The starting design is a nanobody modelled against 6-carboxy-5,6,7,8-tetrahydropterin synthase from Planctomycetota. All structures and outcomes here come from computation, not experiment.

Target: MYRVRIEDGFCATHQVRLADGSVEALHGHDWGVAVECAATELDACGMVADFQELQRVLRGLLAELEHRCLNDLACFAGRFPTAEVVAEWILSGVRSAGVRSAVRVEVTEAPGCRASYECPLGGA

Starting binder: ELQLVESGGGLVQAGGSLTVSCAASGRTISGRNAAWSRQAPGKERELVAGIYSNGGTLYADTVKGRFTISRDNAKNTLYLQMNSLKPEDTAMYYCAADVREDDSSRDAETYWGQGTQVTVSG

Predicted starting complex, target first:
């Protein structure tokens, strides 16, 4: 199994509801993002994925999150955009853009706080 | 200011099909994140389908293979084609879109329509 990985990030804010029902002040994170692609065989160029294409696709997705309050995005409507939900949204977006070898996204919300979402190789 | 108006809801028999539409005015939804959500009585609102700014799509597992989200940029309209409808699909269907202000504002706003009722009998 061959694997490649790229890393990027974005800055975004969110608010959470406290146990007493109040809403925290808006605060932000520097979110870390890693995308992993996998293949059992290399293509004619000896690659799992073109790094430049993968970087361009990922940057386009992260630009939609950059400098926004994640709680307000339409695609997260009706649920809190946790690191898990953000990871899922990013992986699904990368695959929908045609990078079907993408199998895993890991996001780092804060130092030491990571979540991931995975899709099987060859899955839809 | 963006306004979203859903239409096309109604009563349909189980196994039938229906298309709901979301007409946007005031601002373009081309190249924006947009989505359909639904809420059944007594239940929480849930995401049904999303369309990425890059044109990619995302579906809830409960509708995958039966529903198709699409966008007509010329008409500034978001669509949800619903096939093989089930009584469990009965809900108020809402469209939403993310819009950034024209100036250097960093805040995104999500706009919601008022919803269109879909009722699946049988």

Numbering runs sequentially along each chain. The binder's Tyr52, in CDR2, lies against the target's helical Leu61, Trp89, Ser92 and Gly93, hydrogen bonding to the backbones of Trp89 and Gly93. Binder Ala35 in CDR1 and Ala96, Asp98 and Thr110 in CDR3 gather around target Ala74. Binder Ala108 and Arg100 sit by target Arg68, and framework Trp112 meets target Ala77.

## Round 1

How does N33H+Y52T+S53Y+R100E fare against the starting design? It is predicted to fare worse. No reliable pose emerges. Shortening binder Tyr52 may cost more than is gained by removing Arg100's positive charge beside target Arg68.

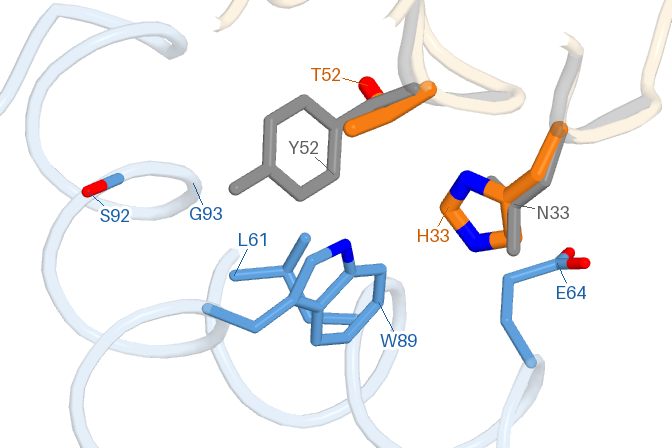
Y52T and N33H near target Leu61, Glu64 and Trp89, with old side chains gray, new ones orange and target residues blue. Only one of the repeated predictions is pictured each time, with dashes for its possible hydrogen bonds; only those that persist from model to model count as bonds in the text.

## Round 2

Should L58Y+A108L bind better or worse than the current lead, still the starting design? Worse; predicted binding drops. Binder Leu58 in CDR2 only grazes target Trp89 and Ser92, while Ala108 rests on target Arg68. Either larger replacement might crowd the interface, but their placement is uncertain.

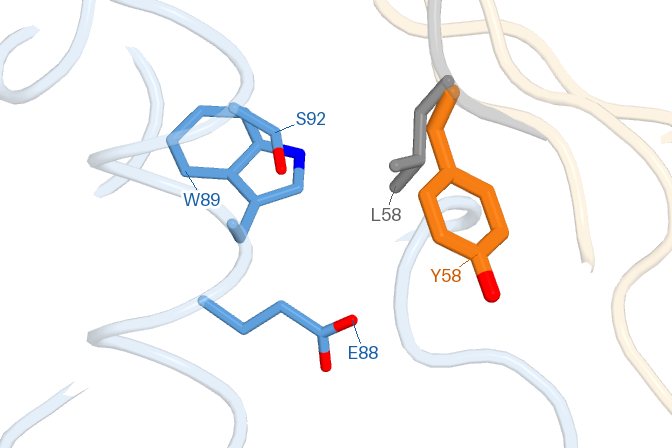
L58Y near target Glu88, Trp89 and Ser92.

## Round 3

Is binding diminished by N33P+A108V? Yes, in the prediction. Binder Asn33 in CDR1 makes only glancing contacts. Proline restricts the backbone and valine adds bulk beside target Arg68, but without a dependable pose the cause stays open.

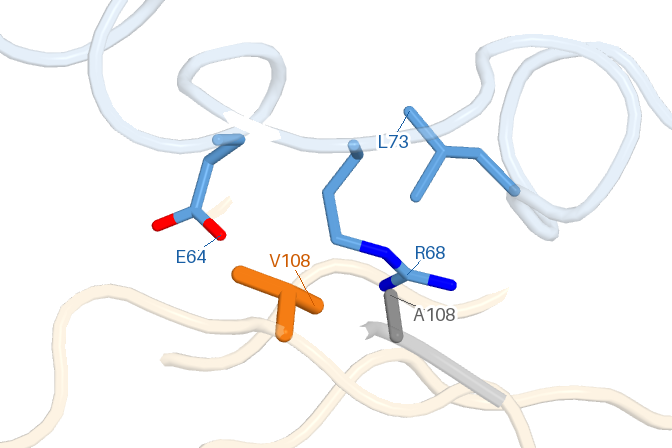
A108V with target Glu64, Arg68 and Leu73.

## Round 4

Which way does binding move with T57H+A97R+A108Y+T110M? Downward, as modelled. All four side chains grow, and methionine cannot reproduce binder Thr110's hydroxyl bond to the backbone of target Asp72. Either change could explain why the variant finds no clear seat.

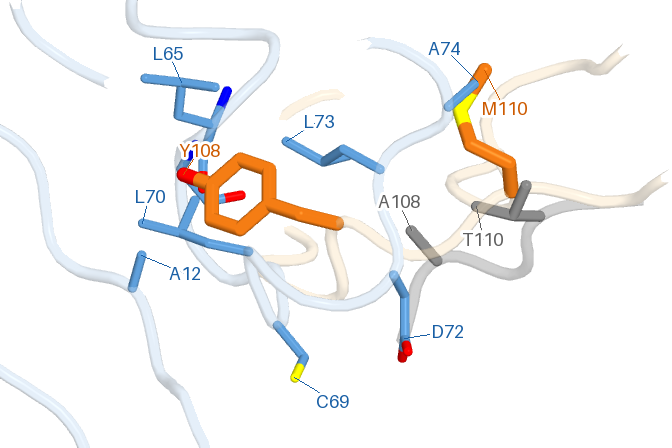
T110M and A108Y with target Asp72, Leu73 and Ala74.

## Round 5

Is Y52W+N54D a stronger or weaker binder than the current lead? Weaker, by prediction. The new contacts are unresolved. Tryptophan may fit poorly in binder Tyr52's place, and Asp54 would bring charge near the target's nonpolar Leu61 and Ala97.

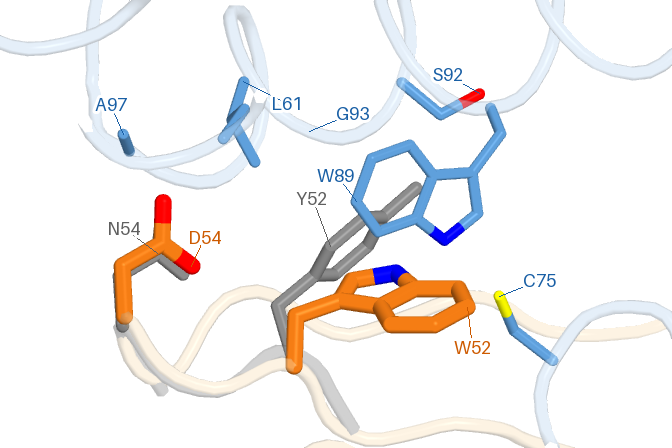
Y52W and N54D near target Leu61, Trp89 and Ala97.

## Round 6

What does D98L+T110I do to the strength of the complex? It is expected to weaken it. Binder Asp98 and Thr110 hydrogen bond to the target backbone at Ala74 and Asp72, respectively. Hydrocarbon side chains cannot do that, which may be why no convincing pose forms.

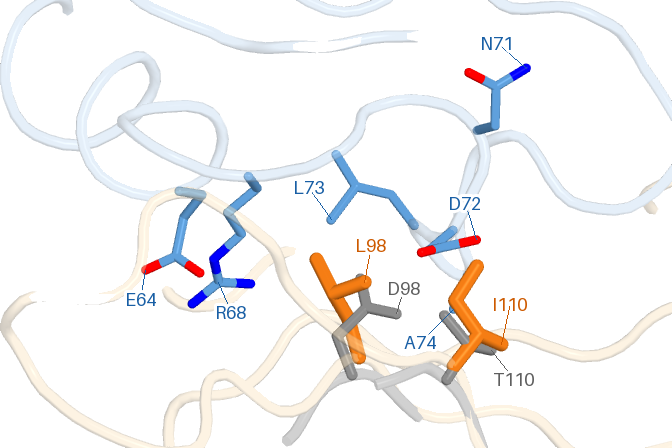
D98L and T110I near target Arg68, Asp72 and Ala74.

## Round 7

How does Y52P+A96W compare with the current lead? It fares worse in the model, with no settled placement. Proline removes binder Tyr52's ring and hydroxyl, and tryptophan may be too large where Ala96 meets target Ala74. The starting design stays.

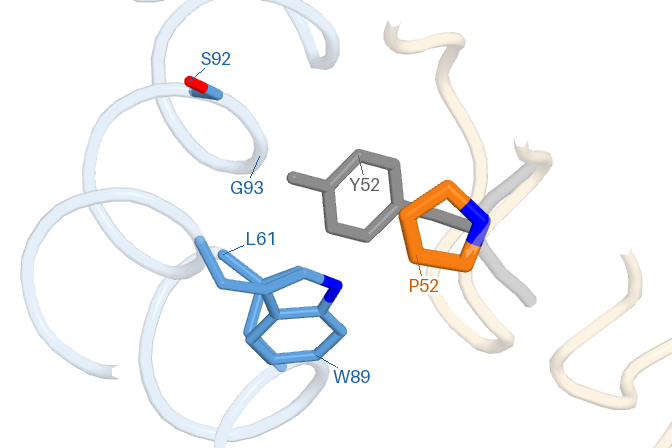
Y52P near target Leu61, Trp89, Ser92 and Gly93.

## Round 8

Would R32Y+N33P+L58Y+D107E bind better or worse? Far better, by prediction, and it becomes the current lead. Binder Pro33 now rests against target Glu64 and Tyr58 against target Cys75, replacing marginal contacts. Binder positions 32 and 107 remain without lasting contact.

New hydrogen bonds join binder Arg45, Tyr52 and Ser53 to target Gly78, Ser92 and Glu64, respectively, while binder Asp98 leaves target Leu73 and Ala74. N33P and L58Y each appear earlier in a losing variant with a larger residue 108. That partner may have masked their value, or they may need this combination.

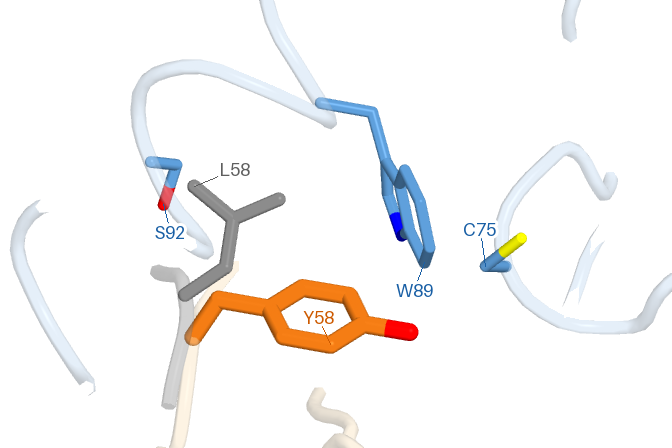
L58Y near target Cys75, Trp89 and Ser92.

## Round 9

Does A35T+G56Y+D98N+T110R diminish binding? Yes, computed binding falls sharply. In the current lead, binder Asp98 forms a salt bridge with target Arg68, and Thr110 hydrogen bonds to it. The variant's pose is uncertain, but removing a negative charge and adding a positive one plausibly turns attraction into repulsion.

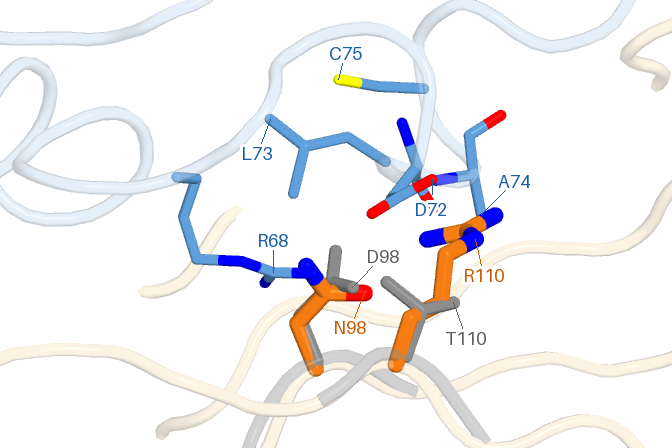
T110R and D98N near target Arg68, Asp72 and Ala74.

## Round 10

In which direction does E101R+E107D+A108I+E109R shift binding? Neither; the prediction is about the same, and the current lead stays. Binder Ile108 touches target Arg68 more lightly than alanine does. Binder positions 101, 107 and 109 have little or no contact before or after, which may explain their tolerance.

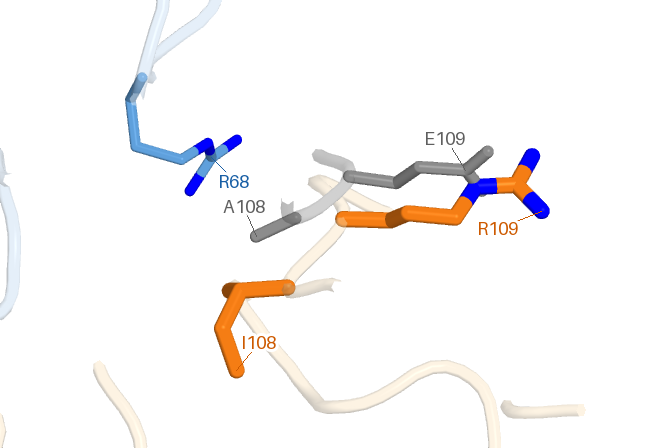
A108I and E109R near target Arg68.

## Round 11

Is Y32Q+E109Y stronger or weaker than the current lead? It is predicted to be stronger, and both substitutions carry forward. Binder residue 32 still has no stable contact, and residue 109 still only brushes target Arg68, so the contacts do not explain the gain.

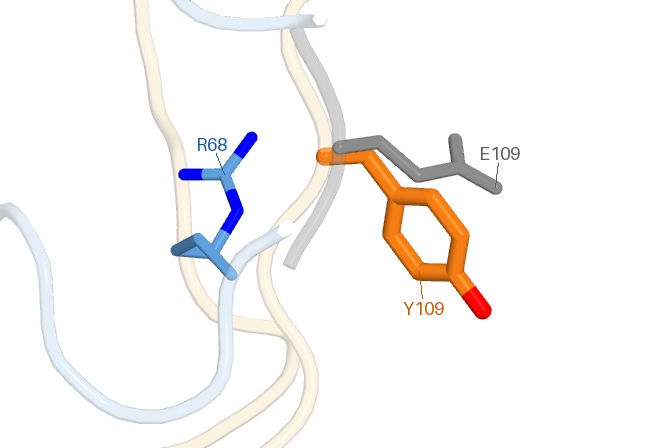
E109Y near target Arg68.

## Round 12

How does Y52F+S53T+Y58D+Y109F affect the strength of the complex? It greatly weakens the modelled complex, leaving no trustworthy pose. In the current lead, binder Ser53 hydrogen bonds to target Glu64, and Tyr58 lies against target Cys75 and Trp89. Disturbing these contacts and losing binder Tyr52's hydroxyl could all contribute.

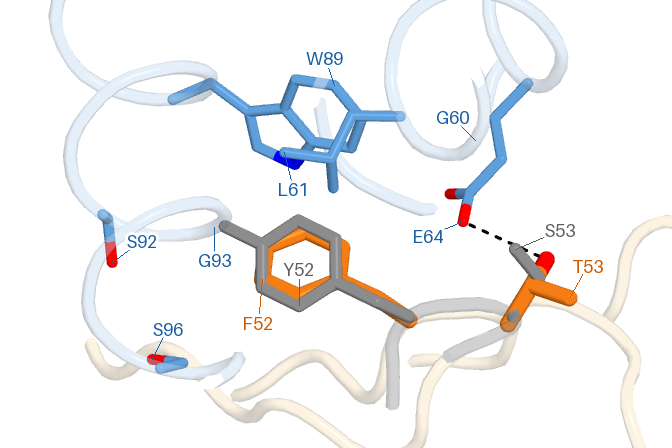
Y52F and S53T near target Leu61, Glu64 and Trp89.

## Round 13

How does Y52F+Y58N fare against the current lead? Far worse, in the prediction. Even with binder Ser53 intact, the variant cannot be placed reliably. Tyr52's hydroxyl, Tyr58's ring or both therefore seem important around target Trp89.

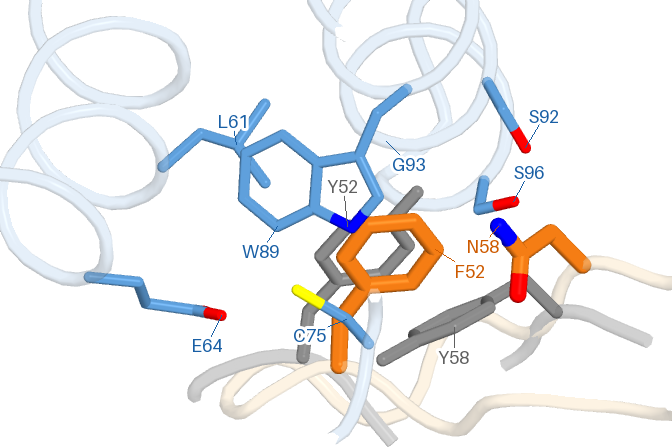
Y52F and Y58N near target Cys75, Trp89 and Ser92.

## Round 14

Does Y58R+E101L+A108V+Y109E bind better or worse? Much worse; predicted binding drops steeply. Binder Arg58 still meets target Trp89, but loses Cys75 and lies near the target's positive Arg79, suggesting repulsion. The pose shifts, and the binder loses Tyr52's bond to target Ser92 and Asp98's salt bridge to target Arg68.

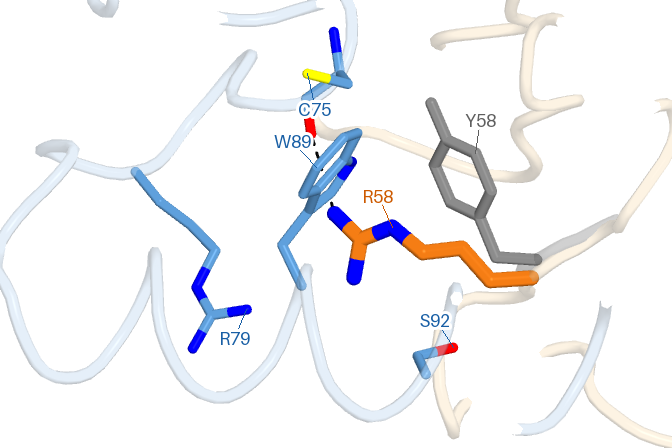
Y58R near target Cys75, Arg79 and Trp89.

## Round 15

Is binding reduced in Y52F+A96V? Yes, heavily, as computed. Binder Phe52 keeps the ring's packing but loses the hydrogen bonds to target Trp89, Ser92 and Gly93. Binder Val96 and Asp98 engage target Ala74, while framework Arg45, Leu47 and Trp112 lose contacts. The missing hydroxyl is a likely cause, though valine may share responsibility.

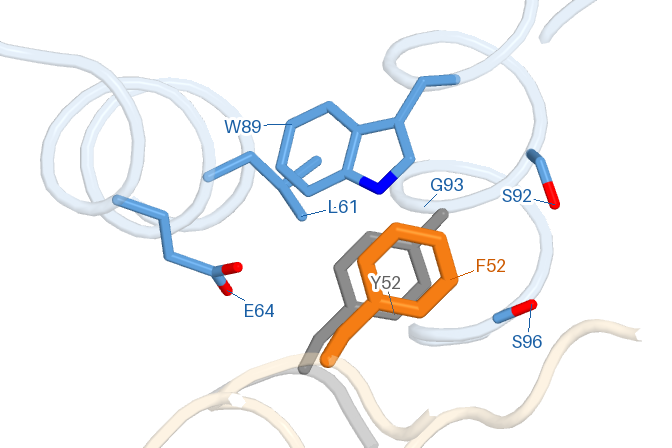
Y52F near target Leu61, Trp89, Ser92 and Gly93.

## Round 16

Which way does N54I+Y109E move binding? Upward; predicted binding improves, making this the current lead. Binder Ile54 settles against target Gly60 and Leu61, where asparagine hardly engages, and Ser53 gains a hydrogen bond to target Gly60's backbone. Binder Glu109 only skims target Arg68, Ala108 stops packing there, and Thr110 loses its bond to target Asp72. The added nonpolar packing plausibly outweighs these losses, though neither substitution is tested alone.

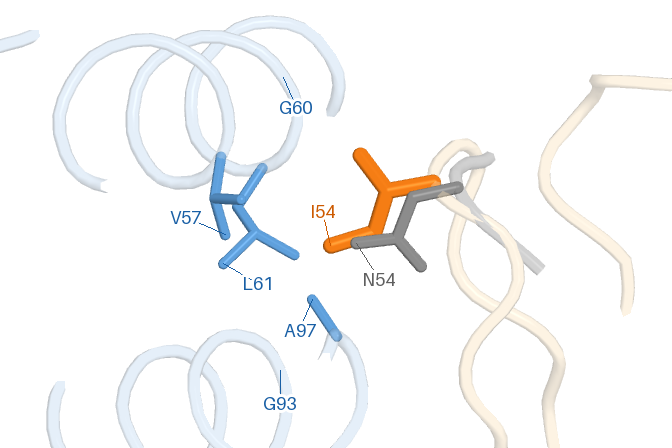
N54I near target Val57, Gly60 and Leu61.

## What the target favors

The round 16 design is the best overall, predicted to bind far better than the start. It carries R32Q+N33P+N54I+L58Y+D107E.

Final binder: ELQLVESGGGLVQAGGSLTVSCAASGRTISGQPAAWSRQAPGKERELVAGIYSIGGTYYADTVKGRFTISRDNAKNTLYLQMNSLKPEDTAMYYCAADVREDDSSREAETYWGQGTQVTVSG

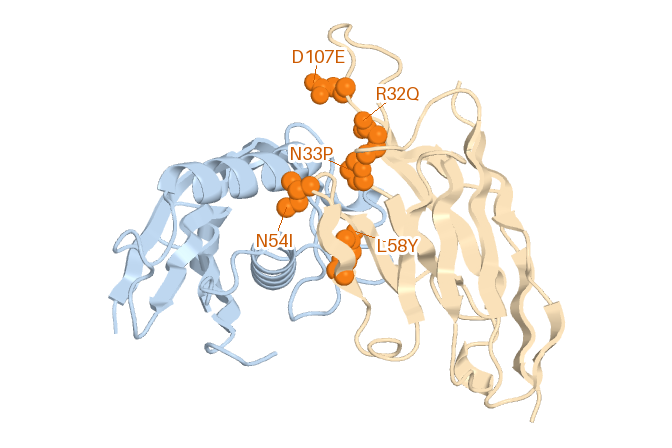
The final complex, with the target pale blue, the binder pale orange and side chains that differ from the start as orange spheres.

The predictions favor an interface built around CDR2. Binder position 52 suits tyrosine, whose ring packs against the target's helices while its hydroxyl supplies hydrogen bonds. Small, polar Ser53 bonds to target Glu64, nonpolar Ile54 covers target Gly60 and Leu61, and aromatic Tyr58 spans target Cys75 and Trp89. In CDR1, Pro33 adds packing on target Glu64.

In CDR3, acidic Asp98 and hydroxyl-bearing Thr110 complement target Arg68. Framework Arg45, Leu47 and Trp112 hold the target loop from Ala74 to Gly78.

The predictions argue against replacing binder Tyr52, putting charged or small polar residues at 58, or removing the acid at 98 together with the hydroxyl at 110. Enlarging Ala108 never accompanies a gain, while positions 32, 101, 107 and 109 appear more permissive. Every round combines substitutions, so these preferences for individual positions remain inferences.